Fitting a helical minibinder to a TlpA family reductase

How does a small helical protein grip a surface made largely of loops? On this target, a TlpA family protein disulfide reductase, the site mixes prolines and aromatic rings with exposed backbone and charged side chains. A binder must cover the greasy parts without stranding polar groups away from water. All structures and binding outcomes here are computational estimates, and none has been measured.

Target sequence: MLRRRDFILSTLALPLLAARPALAQEASLDDDLRNNLKSLEVLRGKVDDAAFDGRPVLVTFFASWCPPCRQEMEELAEYIDDNGNNVSMIAVNWMEGFVGRPNPRAVKRFVNFIHPSIPAVVGNDALGDRLGGIRAVPAVVIFDGQGKMVFRLGGGSERDIGRFFITKRRLTGIVNDLS

Starting binder, 94 residues: DEEEFVRYVLFQAIQYAMFVVEESKLSKEEKERVRERVIEILRSASSPEEALERMIRLLEEMEKAGYSGEFIREVIKILKELLENVRRRREERQ

Backbone model:
Amino acid sequence: MLRRRDFILSTLALPLLAARPALAQEASLDDDLRNNLKSLEVLRGKVDDAAFDGRPVLVTFFASWCPPCRQEMEELAEYIDDNGNNVSMIAVNWMEGFVGRPNPRAVKRFVNFIHPSIPAVVGNDALGDRLGGIRAVPAVVIFDGQGKMVFRLGGGSERDIGRFFITKRRLTGIVNDLS
Amino acid sequence: DEEEFVRYVLFQAIQYAMFVVEESKLSKEEKERVRERVIEILRSASSPEEALERMIRLLEEMEKAGYSGEFIREVIKILKELLENVRRRREERQ
């Protein structure tokens, strides 16, 4: 009886309670993770050593079916338009089969929507696990110039109801705090 | 497995419903009330399917009332597909 009334909250609370606050402290942009990112299949652009040149690094996960992912890409584009490329950004396509069937044409259209200075690559579950258990899109992780994770939003491990993608304003504040 | 799948589906549905609320023309106070309605759905629903069905109806009410934004129809469609996936997965286990 109590189990039925608490089912939804208990089900949702388990992932949140199992989400380890230390995950952000354990994830770092080390040689292994950089090599992983450089090895991913490329949809557009490239991820090579120039992506890891001492700037902050922003890794964002998206799917072509994901409306908030489109909104986040607009926020990132506006950031770049105002600030230039002072943040190295990488867009990681993932979870295409989570809603409906994978659609390569939709992925291509979505990539054309992403700001042209942002390379796009194909992710996988292992990469999501390495970044602290990313299980949903959108998700954003930001590393400082020394590879320390300084920000994470979305991805199923943390939520602020009504704010689960990064805005230009939030990113501006994060980058200013790193200066 | 099925429990983990259902958890991710519900979490996605909550986040996407909240995305619609935040992009709406509602006042700050109205947005808070809709957030509270989503929480009440989760607290009172007897199954993940019921929770999804009630969240879909909530968004459909918002669309009908003119609080629609660019994304509300897309999100309703996504939630309906998630609901069908949950139903299909349960049928496959029977």
């Amino acid at each position: 009886m109590l189990r039925r009334r608490d089912f939804i909250l208990s089900t949702l609370a388990l992932p949140l309670l199992a989400a380890r606050p230390a995950l952000a402290q354990e994830a770092s942009l080390d040689d292994d993770l950089r090599n992983n990112l450089k090895s991913l299949e490329v949809l557009r652009g490239k991820v090579d050593d120039a992506a890891f040149d001492g700037r902050p690094v922003l890794v964002t996960f998206f799917a072509s079916w994901c409306p908030p992912c489109r909104q986040e890409m607009e926020e990132l584009a506006e950031y770049i338009d105002d600030n230039g490329n002072n943040v190295s950004m990488i867009a990681v396509n993932w979870m295409e089969g989570f809603v409906g069937r994978p659609n390569p044409r939709a992925v291509k259209r979505f990539v054309n929507f992403i700001h042209p200075s942002i390379p796009a690559v194909v992710g996988n579950d292992a990469l999501g696990d390495r970044l602290g258990g990313i299980r949903a899109v959108p998700a954003v992780v930001i590393f400082d110039g020394q590879g320390k994770m300084v920000f994470r939003l979305g991805g199923g491990s943390e939520r602020d109801i009504g704010r689960f993608f990064i805005t230009k304003r939030r990113l501006t504040g994060i980058v200013n705090d790193l200066s | 497995d099925e429990e983990e799948f259902v958890r991710y589906v519900l979490f996605q549905a909550i986040q996407y419903a909240m995305f619609v609320v935040e992009e709406s023309k509602l006042s700050k106070e109205e947005k808070e009330r809709v957030r509270e309605r989503v929480i009440e759905i989760l607290r009172s629903a007897s199954s993940p399917e019921e929770a999804l069905e009630r969240m879909i109806r909530l968004l459909e009410e918002m669309e009908k009332a003119g609080y629609s934004g660019e994304f509300i129809r897309e999100v309703i469609k996504i939630l309906k597909e998630l609901l069908e996936n949950v139903r299909r997965r349960r049928e496959e286990r029977q």

Each candidate carries one mutation in the binder and is compared with the parent sequence, the best design up to that point.

1. Tyr16, on the binder's first helix, packs against the target's Trp65, Pro67, Pro68 and Phe164 and hydrogen-bonds to its Val137 backbone. Does Y16W make the binder less sticky? Prediction: yes, far less sticky, so the parent stays. No reliable bound arrangement emerges. Tryptophan is bulkier and lacks the hydroxyl, so it probably fits neither the space nor the backbone partner.

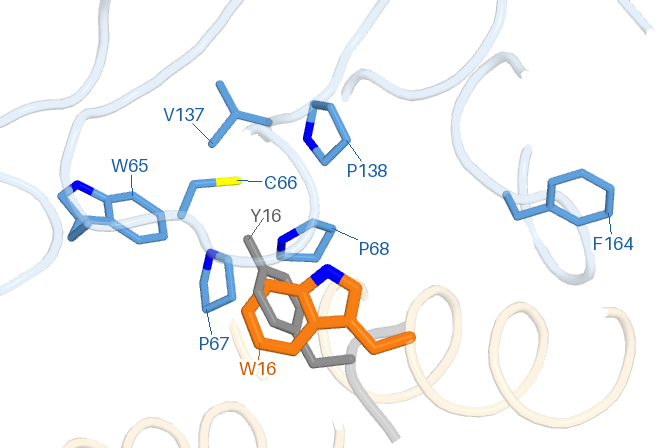
Y16W near the target's Trp65, Pro67, Val137 and Phe164, with the old side chain gray, the new one orange and target residues blue. The close-ups each come from a single predicted structure, whose polar contacts are dashed; the discussion ignores those that don't recur across predictions.

2. Phe11, also on the first helix, rests on the target's Leu16 and Gly156. For binding, is F11V an upgrade or a downgrade? Prediction: an upgrade, and F11V enters the parent sequence. Valine lies against the target's Glu158 instead. A compact side chain may let the helix settle more comfortably beside this loop.

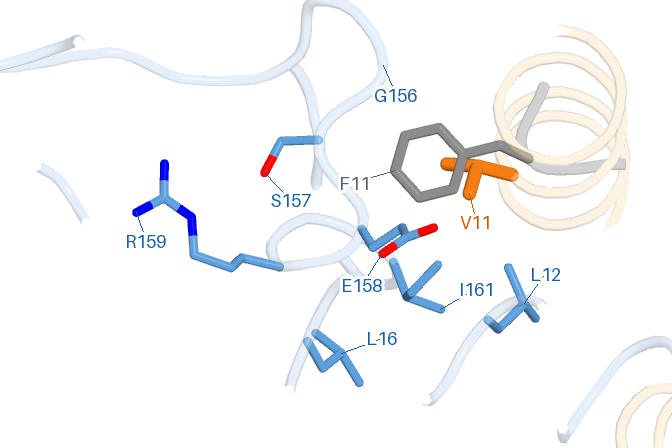
F11V with the target's Leu16, Gly156 and Glu158.

3. Pro48, on the binder's third helix, packs on the target's Phe7. Is P48I a favourable change? Prediction: neutral for binding, and it is not kept. Isoleucine only grazes Phe7, while the binder's Leu42 picks up the target's Ile8. One small hydrophobic contact may simply replace another.

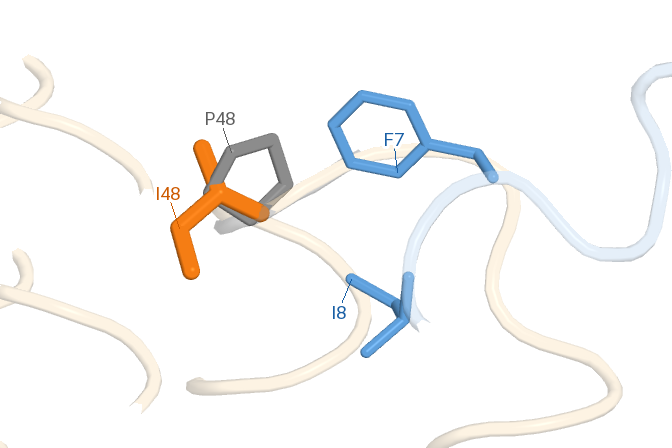
P48I beside the target's Phe7 and Ile8.

4. Phe71, on the binder's fourth helix, lies against the target's Pro67. Does the F71R candidate bind more tightly? Prediction: no, binding is essentially unchanged, and the parent stands. Arginine brushes the target's Pro67, Gln71 and Glu74 without forming a salt bridge, and the binder's Arg43 leaves the target's Leu9. The ring apparently contributes little.

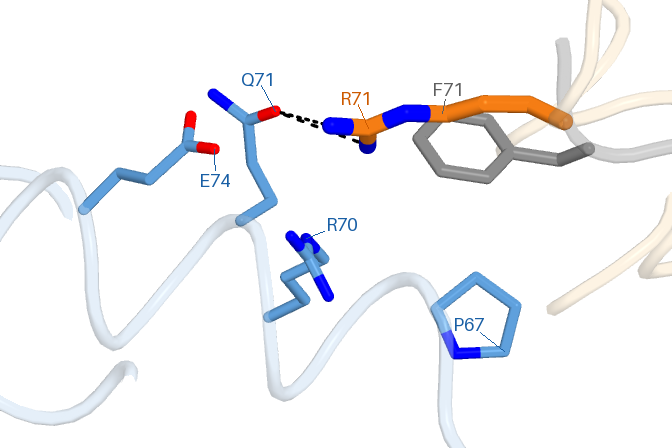
F71R among the target's Pro67, Arg70, Gln71 and Glu74.

5. The binder's Glu74, on the fourth helix, packs on the target's Pro67 and forms a salt bridge with its Arg70. Does E74Q enhance affinity? Prediction: no, affinity is comparable, so glutamate stays. Glutamine keeps the Pro67 contact and hydrogen-bonds to the target's Trp65 backbone, while the binder's Glu70 takes over the salt bridge. These replacements plausibly offset the missing charge.

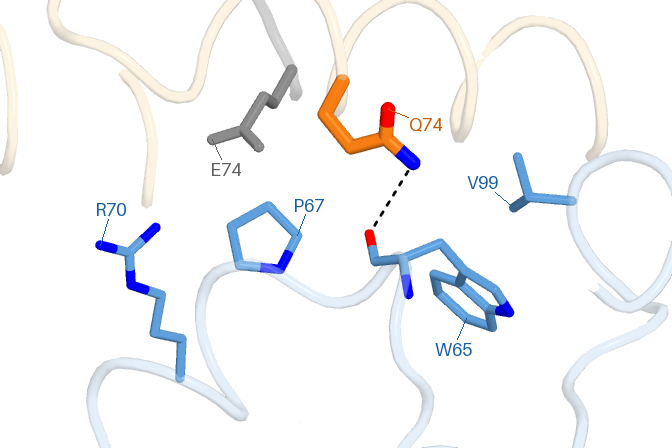
E74Q with the target's Trp65, Pro67 and Arg70.

6. Leu42, on the binder's second helix, only skims the target's Ile8 and Leu9 in this parent. Is the L42F candidate less sticky? Prediction: no, about equally sticky, and it is set aside. Phenylalanine grazes the target's Asp6, and the binder's Arg7 and Arg43 lose their contacts with the target's Thr11 and Leu9. The larger ring seems to find no pocket to fill.

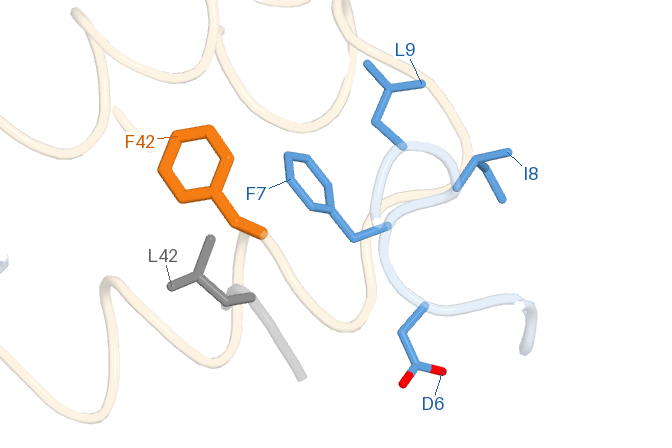
L42F near the target's Asp6, Ile8 and Leu9.

7. Return to the binder's Phe71 and its contact with the target's Pro67. Is F71I an upgrade or a downgrade for binding? Prediction: neither, a sideways move that leaves the parent in place. Isoleucine makes no lasting contact with the target, again suggesting that the interface depends little on this position.

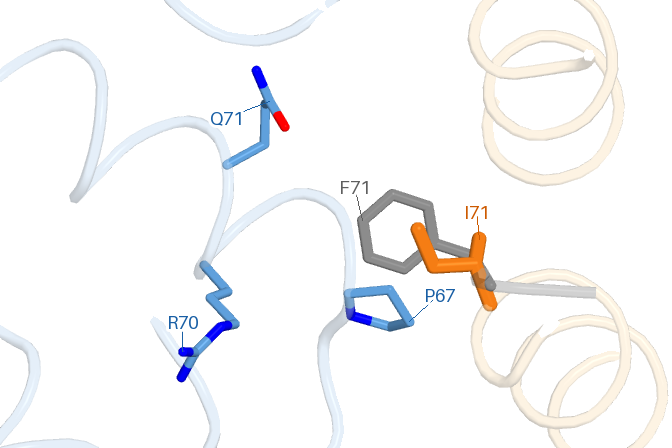
F71I with the target's Pro67, Arg70 and Gln71.

8. Leu82, on the binder's fourth helix, packs on the target's Phe98. Would L82M be favourable for binding? Prediction: no, unfavourable, so leucine remains. Methionine reaches the target's Trp65, Phe98 and Val99, but the binder shifts. Despite gains elsewhere, its Val11 loses the target's Glu158 and its Phe19 loses the target's Pro67. The longer chain may buy local contact at the expense of overall fit.

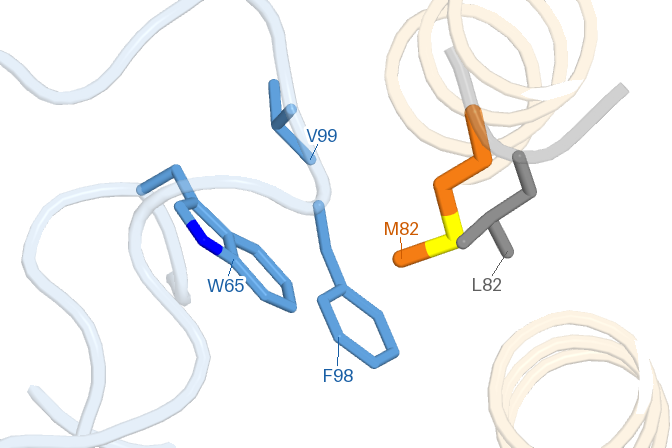
L82M against the target's Trp65, Phe98 and Val99.

9. Tyr8, on the binder's first helix, leans on the target's Arg135. Does the Y8L candidate bind more tightly than the parent sequence? Prediction: yes, more tightly, and Y8L is carried forward. Leucine still packs on Arg135, and the binder's Arg7 gains a salt bridge to the target's Glu158. An aliphatic group seems sufficient beside the arginine, and its smaller size may help neighbouring residues meet their partners.

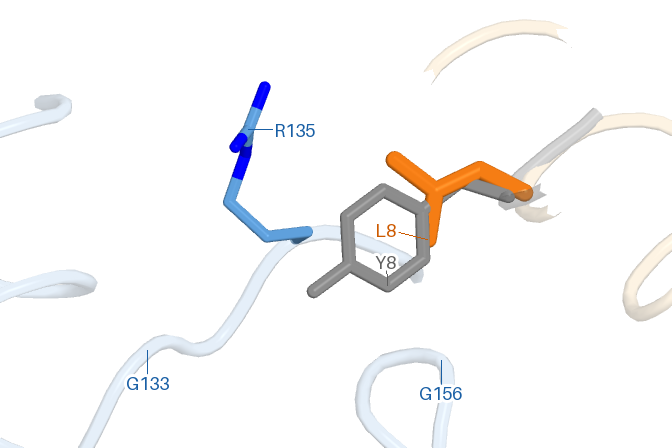
Y8L beside the target's Gly133, Arg135 and Gly156.

10. The binder's Tyr16 now contacts the target's Trp65, Pro68 and Phe164, still bonding to the Val137 backbone. Does Y16N enhance affinity? Prediction: no, affinity is diminished, and tyrosine is retained. Asparagine makes only glancing contacts and loses that hydrogen bond. The binder shifts, gaining contact with the target's Phe98 but leaving its Glu158. With both a larger and a smaller replacement faring worse, tyrosine's particular shape and reach appear to matter.

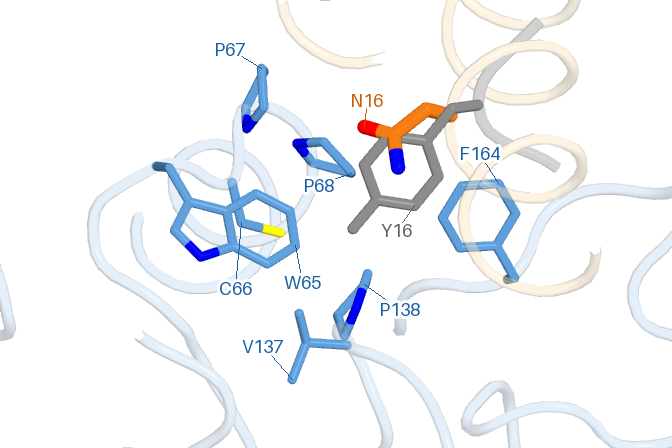
Y16N among the target's Trp65, Pro68, Val137 and Phe164.

11. Phe19, about one turn further along the binder's first helix, packs on the target's Pro67, Pro68, Gln71 and Phe165. Does F19M reduce stickiness? Prediction: yes, the candidate is less sticky and is dropped. Methionine touches the target's Pro68 and Phe164, and again the binder moves onto the target's Phe98 and off its Glu158. A flat ring probably spans the prolines better than a flexible chain.

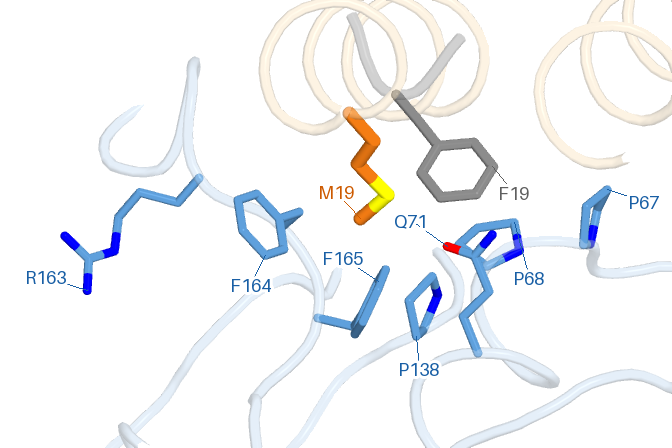
F19M with the target's Pro67, Pro68, Gln71, Phe164 and Phe165.

12. Glu23, late in the binder's first helix, hardly reaches the target's Gln71. For binding, is E23Y an upgrade or a downgrade? Prediction: an upgrade, so E23Y joins the parent sequence. Tyrosine packs on the target's Gln71 and Phe165, and the binder repositions, bringing its Phe5 onto the target's Phe98. The benefit could come from this packing or from removing a negative charge near the target's Glu75.

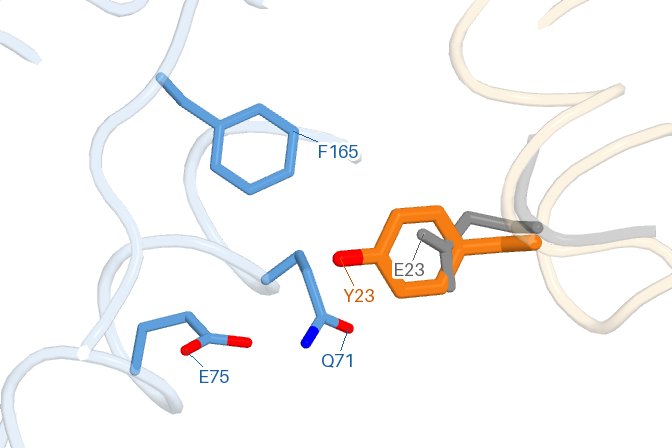
E23Y near the target's Gln71, Glu75 and Phe165.

13. The binder's Glu74 still rests on the target's Pro67 and pairs with its Arg70. Is E74D favourable for binding? Prediction: no, unfavourable, and the parent is unchanged. Aspartate loses the salt bridge and scarcely touches Pro67, while the binder's Gln15 and Phe71 lose the target's Ile161 and Pro67, respectively. Since neutral glutamine is tolerated and the shorter acid is not, reach seems more important than charge alone.

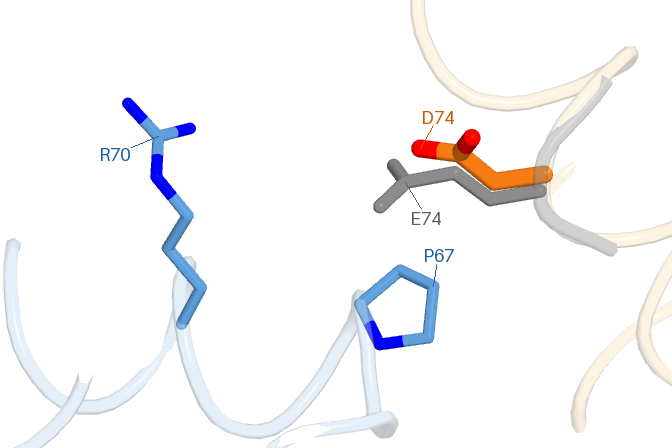
E74D beside the target's Pro67 and Arg70.

14. Gln12, on the binder's first helix, packs on the target's Phe98 and Ala136. Does Q12H give tighter binding? Prediction: yes, tighter, and the parent sequence takes on Q12H. Histidine keeps both contacts and adds a hydrogen bond to the target's Val137 backbone. The binder's Leu8 and Tyr16 gain the target's Phe98 and Pro67, respectively, although its Gln15 loses a bond to the target's Asp160 backbone. A rigid, polar ring likely suits a spot that offers both packing and hydrogen bonding.

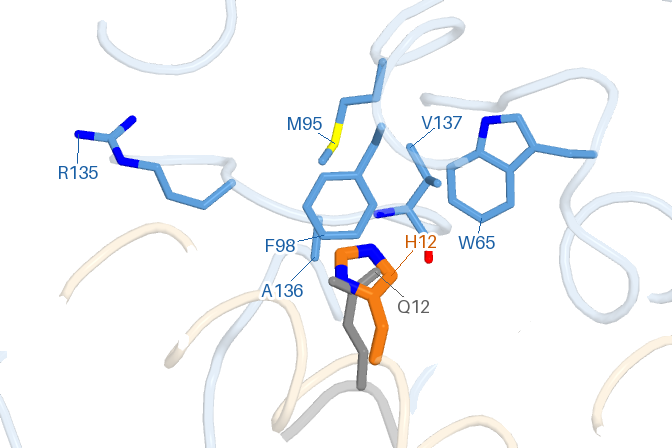
Q12H with the target's Phe98, Ala136 and Val137.

15. Ser47, in the loop before the binder's third helix, has no consistent contact with the target. Does S47L enhance affinity? Prediction: no, affinity is greatly diminished, so serine stays. The candidate cannot be placed on the target with confidence, and the contacts do not explain why. Serine often caps the start of a helix, so leucine might disturb the binder's own fold.

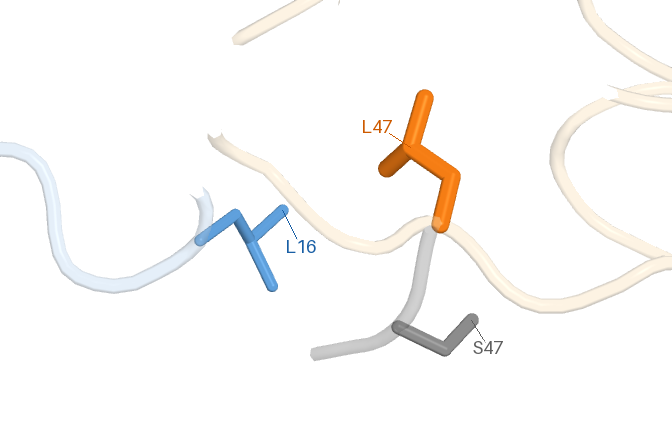
S47L laid onto the earlier design's pose, with the target's Leu16.

16. Met18, on the binder's first helix, packs against the target's Ile161. Is the M18A candidate less sticky? Prediction: yes, less sticky, and methionine is kept. Alanine hardly reaches Ile161, and no new contact compensates. A lone methyl group is probably too short to cover this hydrophobic side chain.

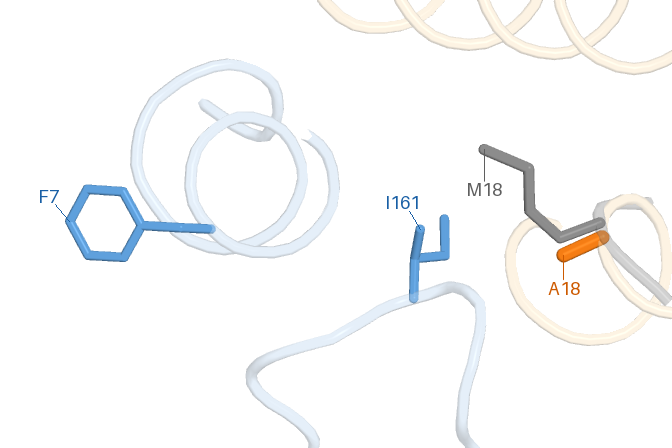
M18A near the target's Phe7 and Ile161.

17. The binder's Phe71 now only brushes the target's Pro67, Arg70 and Gln71. Is F71Y an upgrade or a downgrade for binding? Prediction: neither, so the parent holds. Tyrosine packs on Pro67 and hydrogen-bonds to Gln71 of the target. If this spot is exposed, the new bond may merely replace one to water, consistent with the position's indifference to arginine and isoleucine.

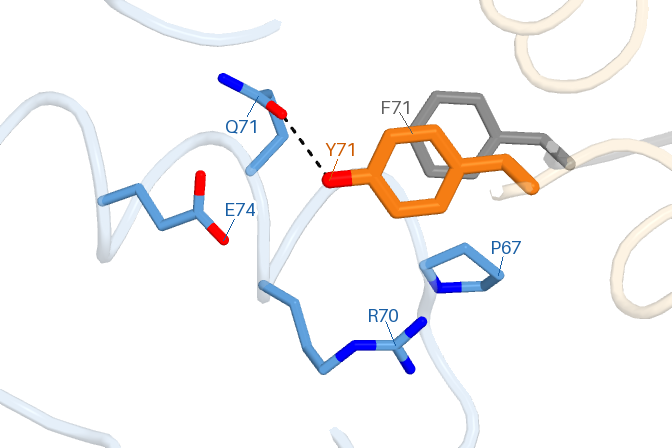
F71Y with the target's Pro67, Arg70 and Gln71.

18. The binder's Tyr23 lies against the target's Gln71 and Phe165. Would Y23Q be a favourable change? Prediction: neutral for binding, and tyrosine remains. Glutamine touches both residues only lightly, and the binder shifts so that its Phe71 regains the target's Pro67. The ring therefore looks dispensable, hinting that E23Y helps at least partly by removing the acid.

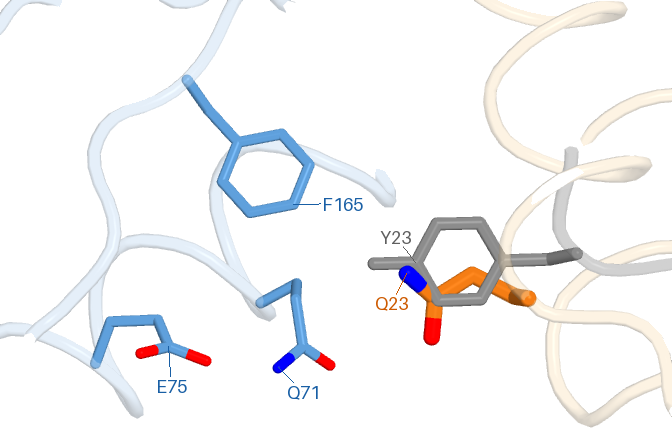
Y23Q near the target's Gln71, Glu75 and Phe165.

The best design carries Y8L, F11V, Q12H and E23Y. Its interface is modelled with confidence, and it is predicted to bind far better than the starting design.

Final binder: DEEEFVRLVLVHAIQYAMFVVEYSKLSKEEKERVRERVIEILRSASSPEEALERMIRLLEEMEKAGYSGEFIREVIKILKELLENVRRRREERQ

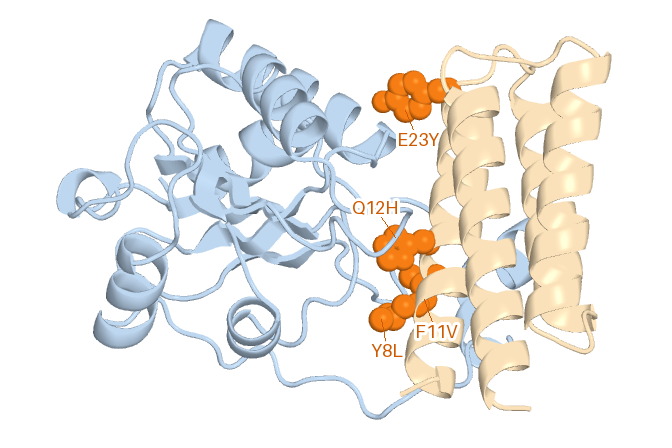
The final complex, with the target pale blue, the binder pale orange and the side chains that differ from the start as orange spheres.

What, then, does this target want? The predictions favour an interface carried mainly by the binder's first helix. Tyr16 and Phe19 lay rings over the target's Pro67, Pro68 and Phe164, and both His12 and Tyr16 hydrogen-bond to its Val137 backbone. Binder position 18 needs enough hydrophobic length to reach the target's Ile161, while positions 8 and 11 do better with leucine and valine than with their original aromatics. At position 23, an uncharged side chain appears preferable to glutamate.

On the binder's fourth helix, the predictions favour leucine at 82 against the target's Phe98, and the reach of glutamate or glutamine at 74. Position 71 accepts varied chemistry, and the single replacements at 42 and 48 make little difference. They argue against replacing Tyr16 with tryptophan or asparagine, shortening the side chains at 18 or 74, putting methionine at 19 or 82, and placing leucine at 47, even though the serine there makes no lasting contact with the target.